Client: A phenylalanine on a strand, with other aromatic and aliphatic side chains nearby, marks this site on MacB, the bacterial macrolide export ATP-binding/permease protein.

The target sequence is: MSDNTTAHPTTDAPRGGIRLRGVGKTYGTGEAAVHALTDVDLDIAPGELVAVLGASGSGKTTLLNIAGGIETADTGTIEVAGQDISRRHPASLGEFRRDHIGFVFQFFNLIPSLTARENVEVIIELTGRGNRRAVPDLLASVGLGERADHFPAQLSGGQQQRVSVARALATDPDLLLADEPTGALDVATGREVLVVLQETSRAGRGVVMVTHNEAAAAIADRIVRMRDGRVVASDPNPEPADAATIRW

My starting minibinder, 64 residues long, is: DLEKIIKDFAIENGMSEKEAEELAEEIGEKLAPYMTEEQKKNLKRYLYEIGDKDGLKKLKKYLQ

A model of the two together, with the target as the first chain:
């Protein structure tokens, strides 16, 4: 029997990776054109928590949308979660997204007539992915086991965002893509969300967080810096800050 | 424009224009009171996360 611990992932192996080569995206034509991405090369390892830092926002959000299969690139090759999604139209990627991708948004829309538990359960029903019996444990893992039957109006913004993380995880994705997940939150509340994101990565799922917040980025295993549609740095962070201690 | 985002998604995923317009109007009416302008910007991502027109029809059920 061969020992394949060095050759193949085990059941605890990290998931979700991204490989971009020469990726470009332009909106509009002529002098009005916006070059949202230019010649982007980027490697994100499976299971890695990556912070994508940038001002202006035009490049980092576009990168996240392309990696998530909701926008196409004009040029380059795109491999995400082991799938080549280069040039595939977003409408053809429904199963890819349901199988591999969870999204967390800055201003998220929990359905206000549903409890925290129901907001998580509904994504399972809508997508046909996940296990309803796992939802109590999932809510507990984001610190909301005692609040499963609360409606969004009874939850703080940070608690609502942690429900959003649980909802994104309910389909058992390989990769969680978070767009400014603490951008609407104060420090104490945002810290709670960052803890959950860091723990998600530690459990083996890839996490990509786009943000302008340097302090939030310090929790990541890799910090990618973007400017004017280009990756200008991609640095390992061998001693990530403990998310529980972040201040900004 | 909330309804336009929903309608365009439904058409892209194979609904007729008439069916898509009706569904977008129904879903849009239920969501609009609860959404800020920033949340409307994220609607496209949410729709793609649920994946297709069948998910969209199920969403309508949950909003009623």

Consultant: Every structure and binding outcome here is a computer prediction, and none is measured. Each design is compared with the parent, meaning the best design up to that point.

Client: Does N42H, in the binder's third helix, raise, lower or preserve binding?

Consultant: It lowers predicted binding. A small amide gives way to a bulkier imidazole ring, but neither this design nor the starting one settles into a reliable position on the target, so there are no dependable contacts to explain the drop.

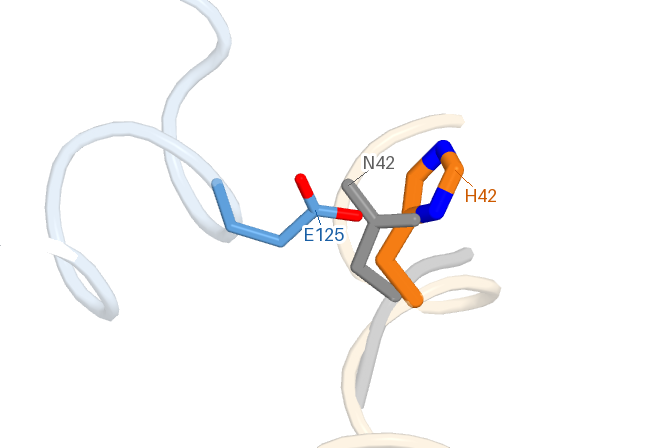
N42H near target Glu125, with the old binder laid onto the new pose, the old side chain gray, the new one orange and the target's residue blue. In every panel, a dashed line is a polar contact in that particular model; only those that persist from model to model count as bonds in the text.

Client: What are G51Y, in a binder loop, and L59F, in the fourth helix, likely to do together?

Consultant: Likely diminish binding. Both add aromatic bulk, and one removes a flexible glycine. The binder's placement remains uncertain, and neither replacement can be blamed individually.

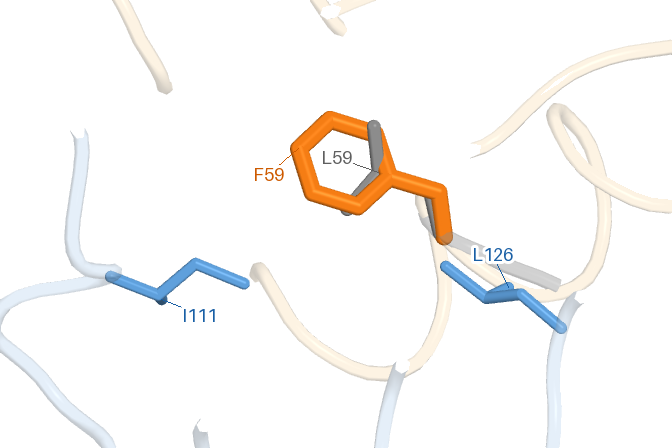
L59F with target Ile111 and Leu126.

Client: Is the design with N42Q and K58V worth pursuing?

Consultant: Not for binding, which is predicted to stay about the same. The binder's amide at 42 gets longer and its fourth helix trades a positive charge for a branched hydrocarbon, yet no convincing complex emerges. The starting design remains the parent.

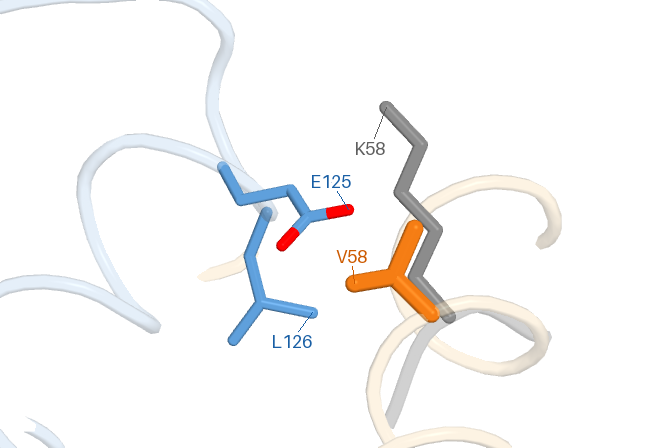
K58V with target Glu125 and Leu126.

Client: How does K44V stack up against the parent?

Consultant: Behind it on predicted binding. Valine removes a charge from the binder's third helix and generally suits helices less well than lysine. That might matter, but without a trustworthy pose it is only a guess.

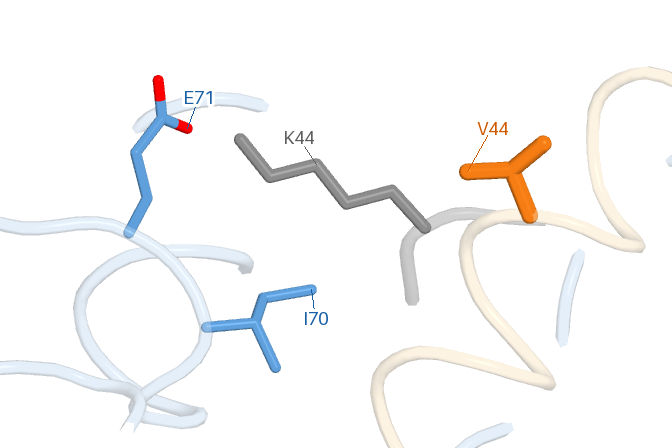
K44V with target Ile70 and Glu71.

Client: If the E49W design were made, would it lose grip on the target?

Consultant: No, its predicted grip tightens greatly, and it becomes the parent. With Glu49 in its third helix, the binder has no well-defined pose. Trp49 nestles against the target's Gly102, Phe103, Phe105, Ile123, Arg167 and Ala168, and hydrogen bonds to the backbone of target Ile101. Tryptophan plausibly suits this pocket because its broad ring covers nonpolar surface while its ring NH can donate a hydrogen bond. A charged glutamate would be costly to bury there.

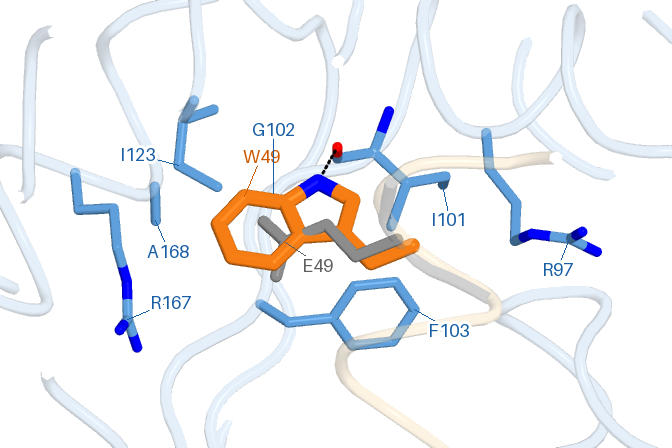
E49W with target Arg97, Ile101, Gly102, Phe103, Ile123, Arg167 and Ala168.

Client: With Trp49 carried forward, does the binder attach better after N42H?

Consultant: No, it is expected to attach less well. The binder's Asn42 only brushes target Phe105, Phe107 and Asn109, whereas histidine rests against Phe107. Binder Tyr46 gains contact with target Arg167, but binder Gln39 stops packing against target Asn109. The ring may unsettle the fit along this target loop, and Asn42 stays.

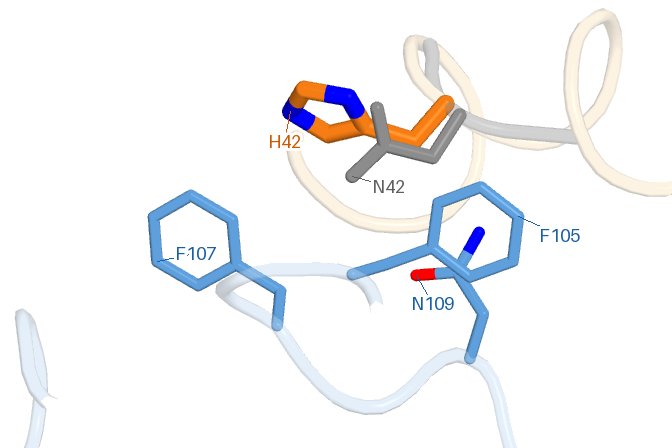
N42H with target Phe105, Phe107 and Asn109.

Client: Does I11K raise, lower or preserve binding?

Consultant: It preserves predicted binding. Neither isoleucine nor lysine keeps a lasting contact with the target from this spot in the first helix. The binder's neighboring Glu12 settles against target His89 and Ala91, without evident benefit, so the parent is unchanged.

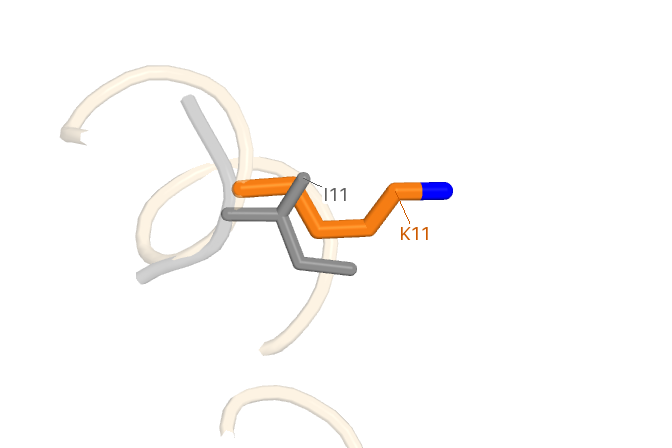
I11K, with no target residue close enough to be drawn.

Client: What is Y46R likely to do to binding?

Consultant: Likely diminish it sharply. The binder's Tyr46, a helical turn from Trp49, lies against target Phe105 and Ile123. With arginine there, the binder no longer has a reliable placement at all. The natural inference is that this hydrophobic patch accepts an aromatic ring much more readily than a flexible, charged side chain.

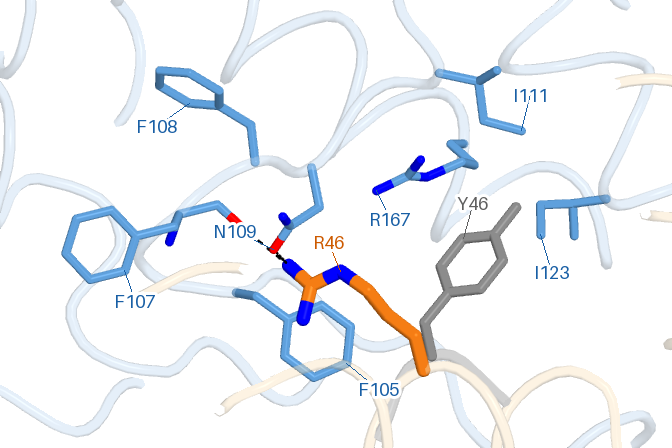
Y46R with target Phe105, Phe107, Phe108, Asn109, Ile111, Ile123 and Arg167.

Client: Is I11K combined with N42H worth pursuing?

Consultant: No, it is predicted to bind worse. Binder Lys11 still has no stable partner on the target. Binder His42 meets target Phe107 and makes a backbone hydrogen bond to Asn109, while binder Tyr34 and Tyr46 reach target Ser113 and Arg167, respectively. However, binder Gln39 loses both its hydrogen bond to the Phe107 backbone and its packing against Asn109. Given how each replacement behaves alone, histidine is the probable cause.

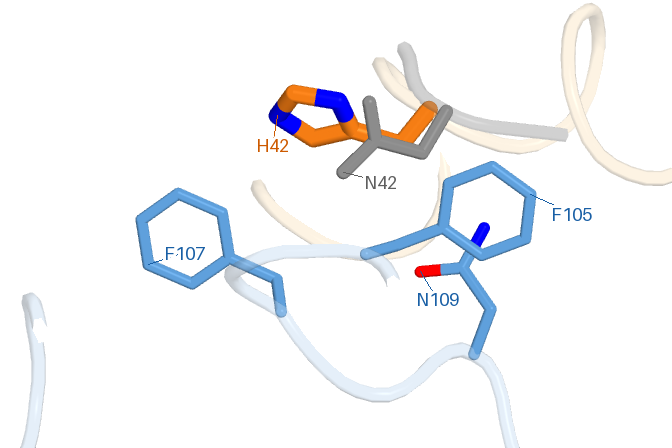
N42H, in the design that also carries I11K, with target Phe105, Phe107 and Asn109.

Client: How does Y34F, in the second helix, compare with the parent?

Consultant: Roughly level in the predictions. Either ring leans on target Pro112, so the tyrosine hydroxyl appears to add little. The parent keeps Tyr34.

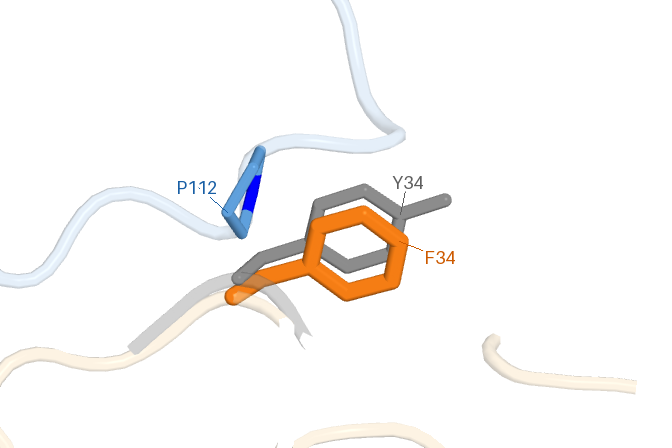
Y34F with target Pro112.

Client: Would a design with E12R and N42I lose grip?

Consultant: Yes, its modelled grip loosens a great deal. Binder Ile42 presses against target Phe105, Phe107 and Asn109, which asparagine only grazes. Binder Arg12 skims target His89, where glutamate skims Ala91 too. Meanwhile binder Gln39 loses its backbone hydrogen bond and packing with Asn109, and the salt bridge from binder Asp52 to target Arg98 disappears. These losses may outweigh the added hydrophobic contact, though neither replacement is seen alone.

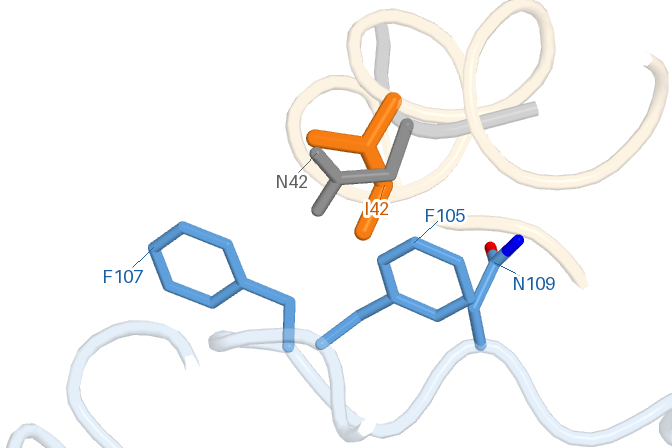
N42I with target Phe105, Phe107 and Asn109.

Client: After Y34E, does the binder attach better than before?

Consultant: No, it is predicted to attach about as before. Glutamate gives up the tyrosine's contact with target Pro112. Elsewhere, binder Trp49 slips off target Phe105 and binder Glu12 gains contact with target His89. A ring at binder position 34 seems dispensable, but the replacement is not kept.

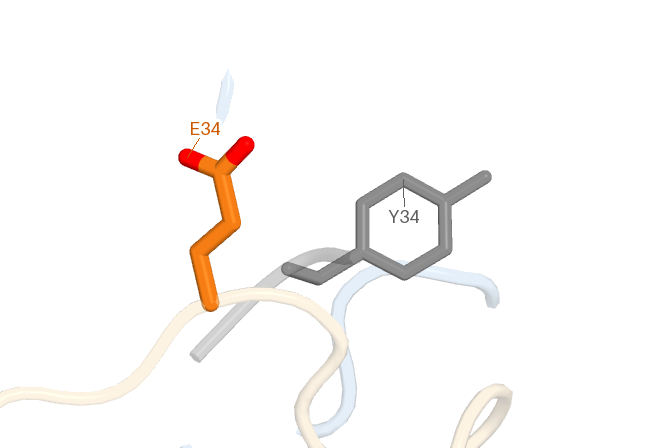
Y34E, with the old binder laid onto the new pose and no target residue close enough to be drawn.

Client: Does Y62T raise, lower or preserve binding?

Consultant: It preserves computed binding. From the fourth helix, binder Tyr62 covers target Leu114, Val122 and Glu125. The smaller threonine lets go of Glu125 but still reaches the hydrophobic pair, which may be enough. Binder Glu12 also picks up target Ala91. The parent retains tyrosine.

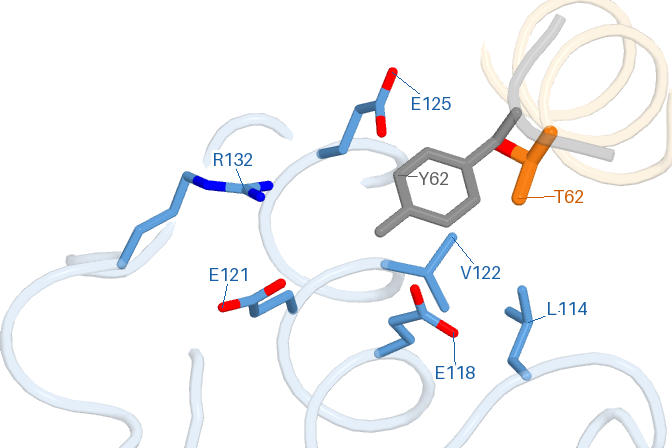
Y62T with target Leu114, Glu118, Glu121, Val122, Glu125 and Arg132.

Client: What are G55D and K58M, both in the fourth helix, likely to do?

Consultant: Likely diminish binding severely. In the parent, Gly55 hardly reaches target Leu126, and Lys58 lies against it. The new Asp55 contacts Leu126 and forms a salt bridge with target Arg98, while Met58 contacts target Glu125 and Leu126. Binder Leu59, however, loses its hold on Leu126. Crowding around that leucine or the loss of glycine's backbone freedom could be responsible, but the contacts do not explain so large a drop or say which replacement causes it.

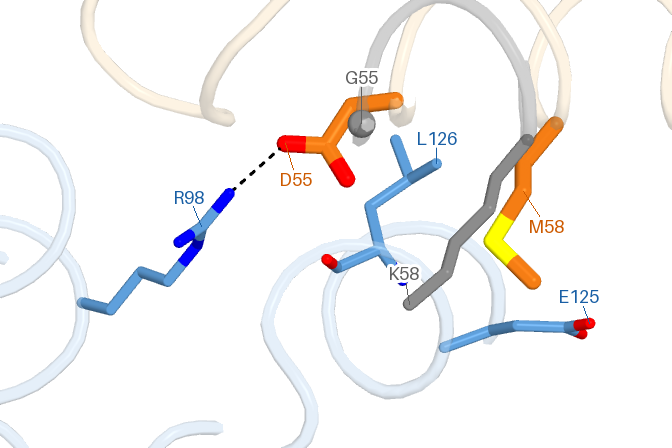
K58M and G55D with target Arg98, Glu125 and Leu126.

Client: Is W49L worth pursuing for binding?

Consultant: No, it is expected to bind worse. Leucine keeps contact with target Phe103 and Phe105, but loses Gly102, Ile123, Arg167 and Ala168, along with the hydrogen bond to the Ile101 backbone. Binder Tyr46 takes up contact with Arg167 without making up the difference. Hydrophobicity alone seems to satisfy this pocket only partly, so Trp49 stays.

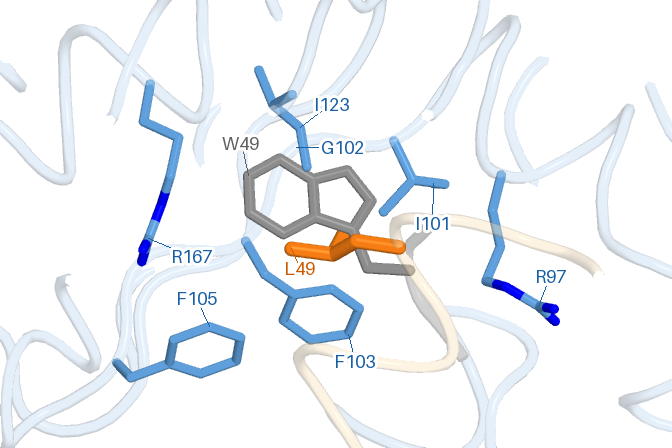
W49L with target Arg97, Ile101, Gly102, Phe103, Phe105, Ile123 and Arg167.

Client: How does Y34Q stack up against the parent?

Consultant: About level on predicted binding. Glutamine keeps the contact with target Pro112 and adds a hydrogen bond to the backbone of target Ser113. Binder Asn42 also hydrogen bonds to target Asn109, and binder Glu12 meets target His89 and Ala91. The new hydrogen bonds may do little more than replace bonds to water. The parent stands.

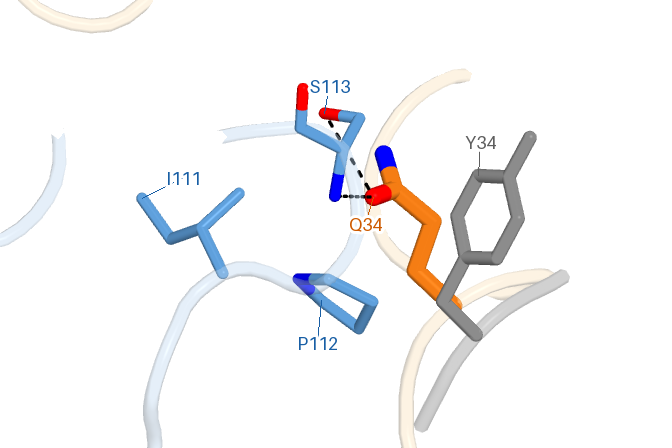
Y34Q with target Ile111, Pro112 and Ser113.

Client: If P33K and K57E were made together, would the binder lose grip?

Consultant: No, its predicted grip becomes much tighter, and both replacements are kept. Neither binder position, 33 in the second helix or 57 in the fourth, holds a steady contact with the target before or after. The differences lie elsewhere: binder Asn42 gains a hydrogen bond to target Asn109, binder Leu63 meets target Ile111, and binder Lys58 leaves target Leu126.

Removing a proline may regularize the second helix, and reversing a charge may alter how the helices sit together. Both ideas are inferences, and neither replacement can take the credit alone. The Asn109 bond also appears with Y34Q, so it is unlikely to be the whole explanation.

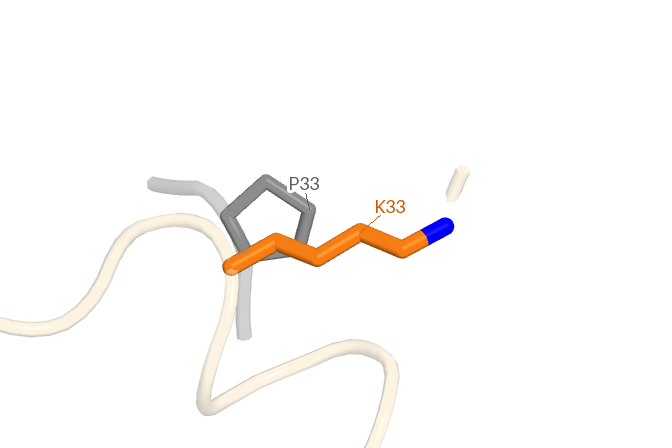
P33K, with no target residue close enough to be drawn.

Client: Which design is best overall?

Consultant: The one carrying P33K, E49W and K57E. Its predicted binding is far better than the starting design's, and its interface is modelled with confidence.

Its sequence is: DLEKIIKDFAIENGMSEKEAEELAEEIGEKLAKYMTEEQKKNLKRYLYWIGDKDGLEKLKKYLQ

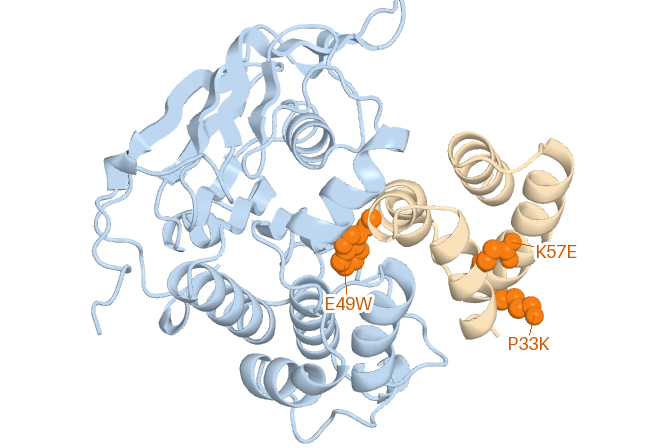
The whole final complex, with the target pale blue, the binder pale orange and the side chains changed by P33K, E49W and K57E as orange spheres.

Client: What does this target want from a binder?

Consultant: The predictions favor an interface built on the binder's third helix. Its center is tryptophan at 49, filling the pocket by target Phe103 and Ile123 and bonding to the Ile101 backbone, with Tyr46 alongside on target Phe105. They also favor the binder's amides Gln39 and Asn42 facing the target's Phe107 and Asn109 loop.

Around that center, the modelled complex has salt bridges from binder Arg45 to target Asp179 and from binder Asp52 to target Arg98. Binder Tyr48 lies on target Ile70, Pro90 and Arg97, binder Ile50 and Leu59 on target Leu126, and binder Leu63 on target Ile111. None of these is varied alone, so their individual worth is uncertain. Binder positions 11, 34 and 62 tolerate the replacements tried singly, while Lys33 and Glu57 are favored as a pair despite making no steady target contact.

The predictions argue against leucine or glutamate at binder position 49, arginine at 46 and histidine at 42, and against pairing E12R with N42I or G55D with K58M. They favor keeping the existing fit intact, since several designs that gain a contact while disturbing Gln39 or Leu59 on the binder fall behind.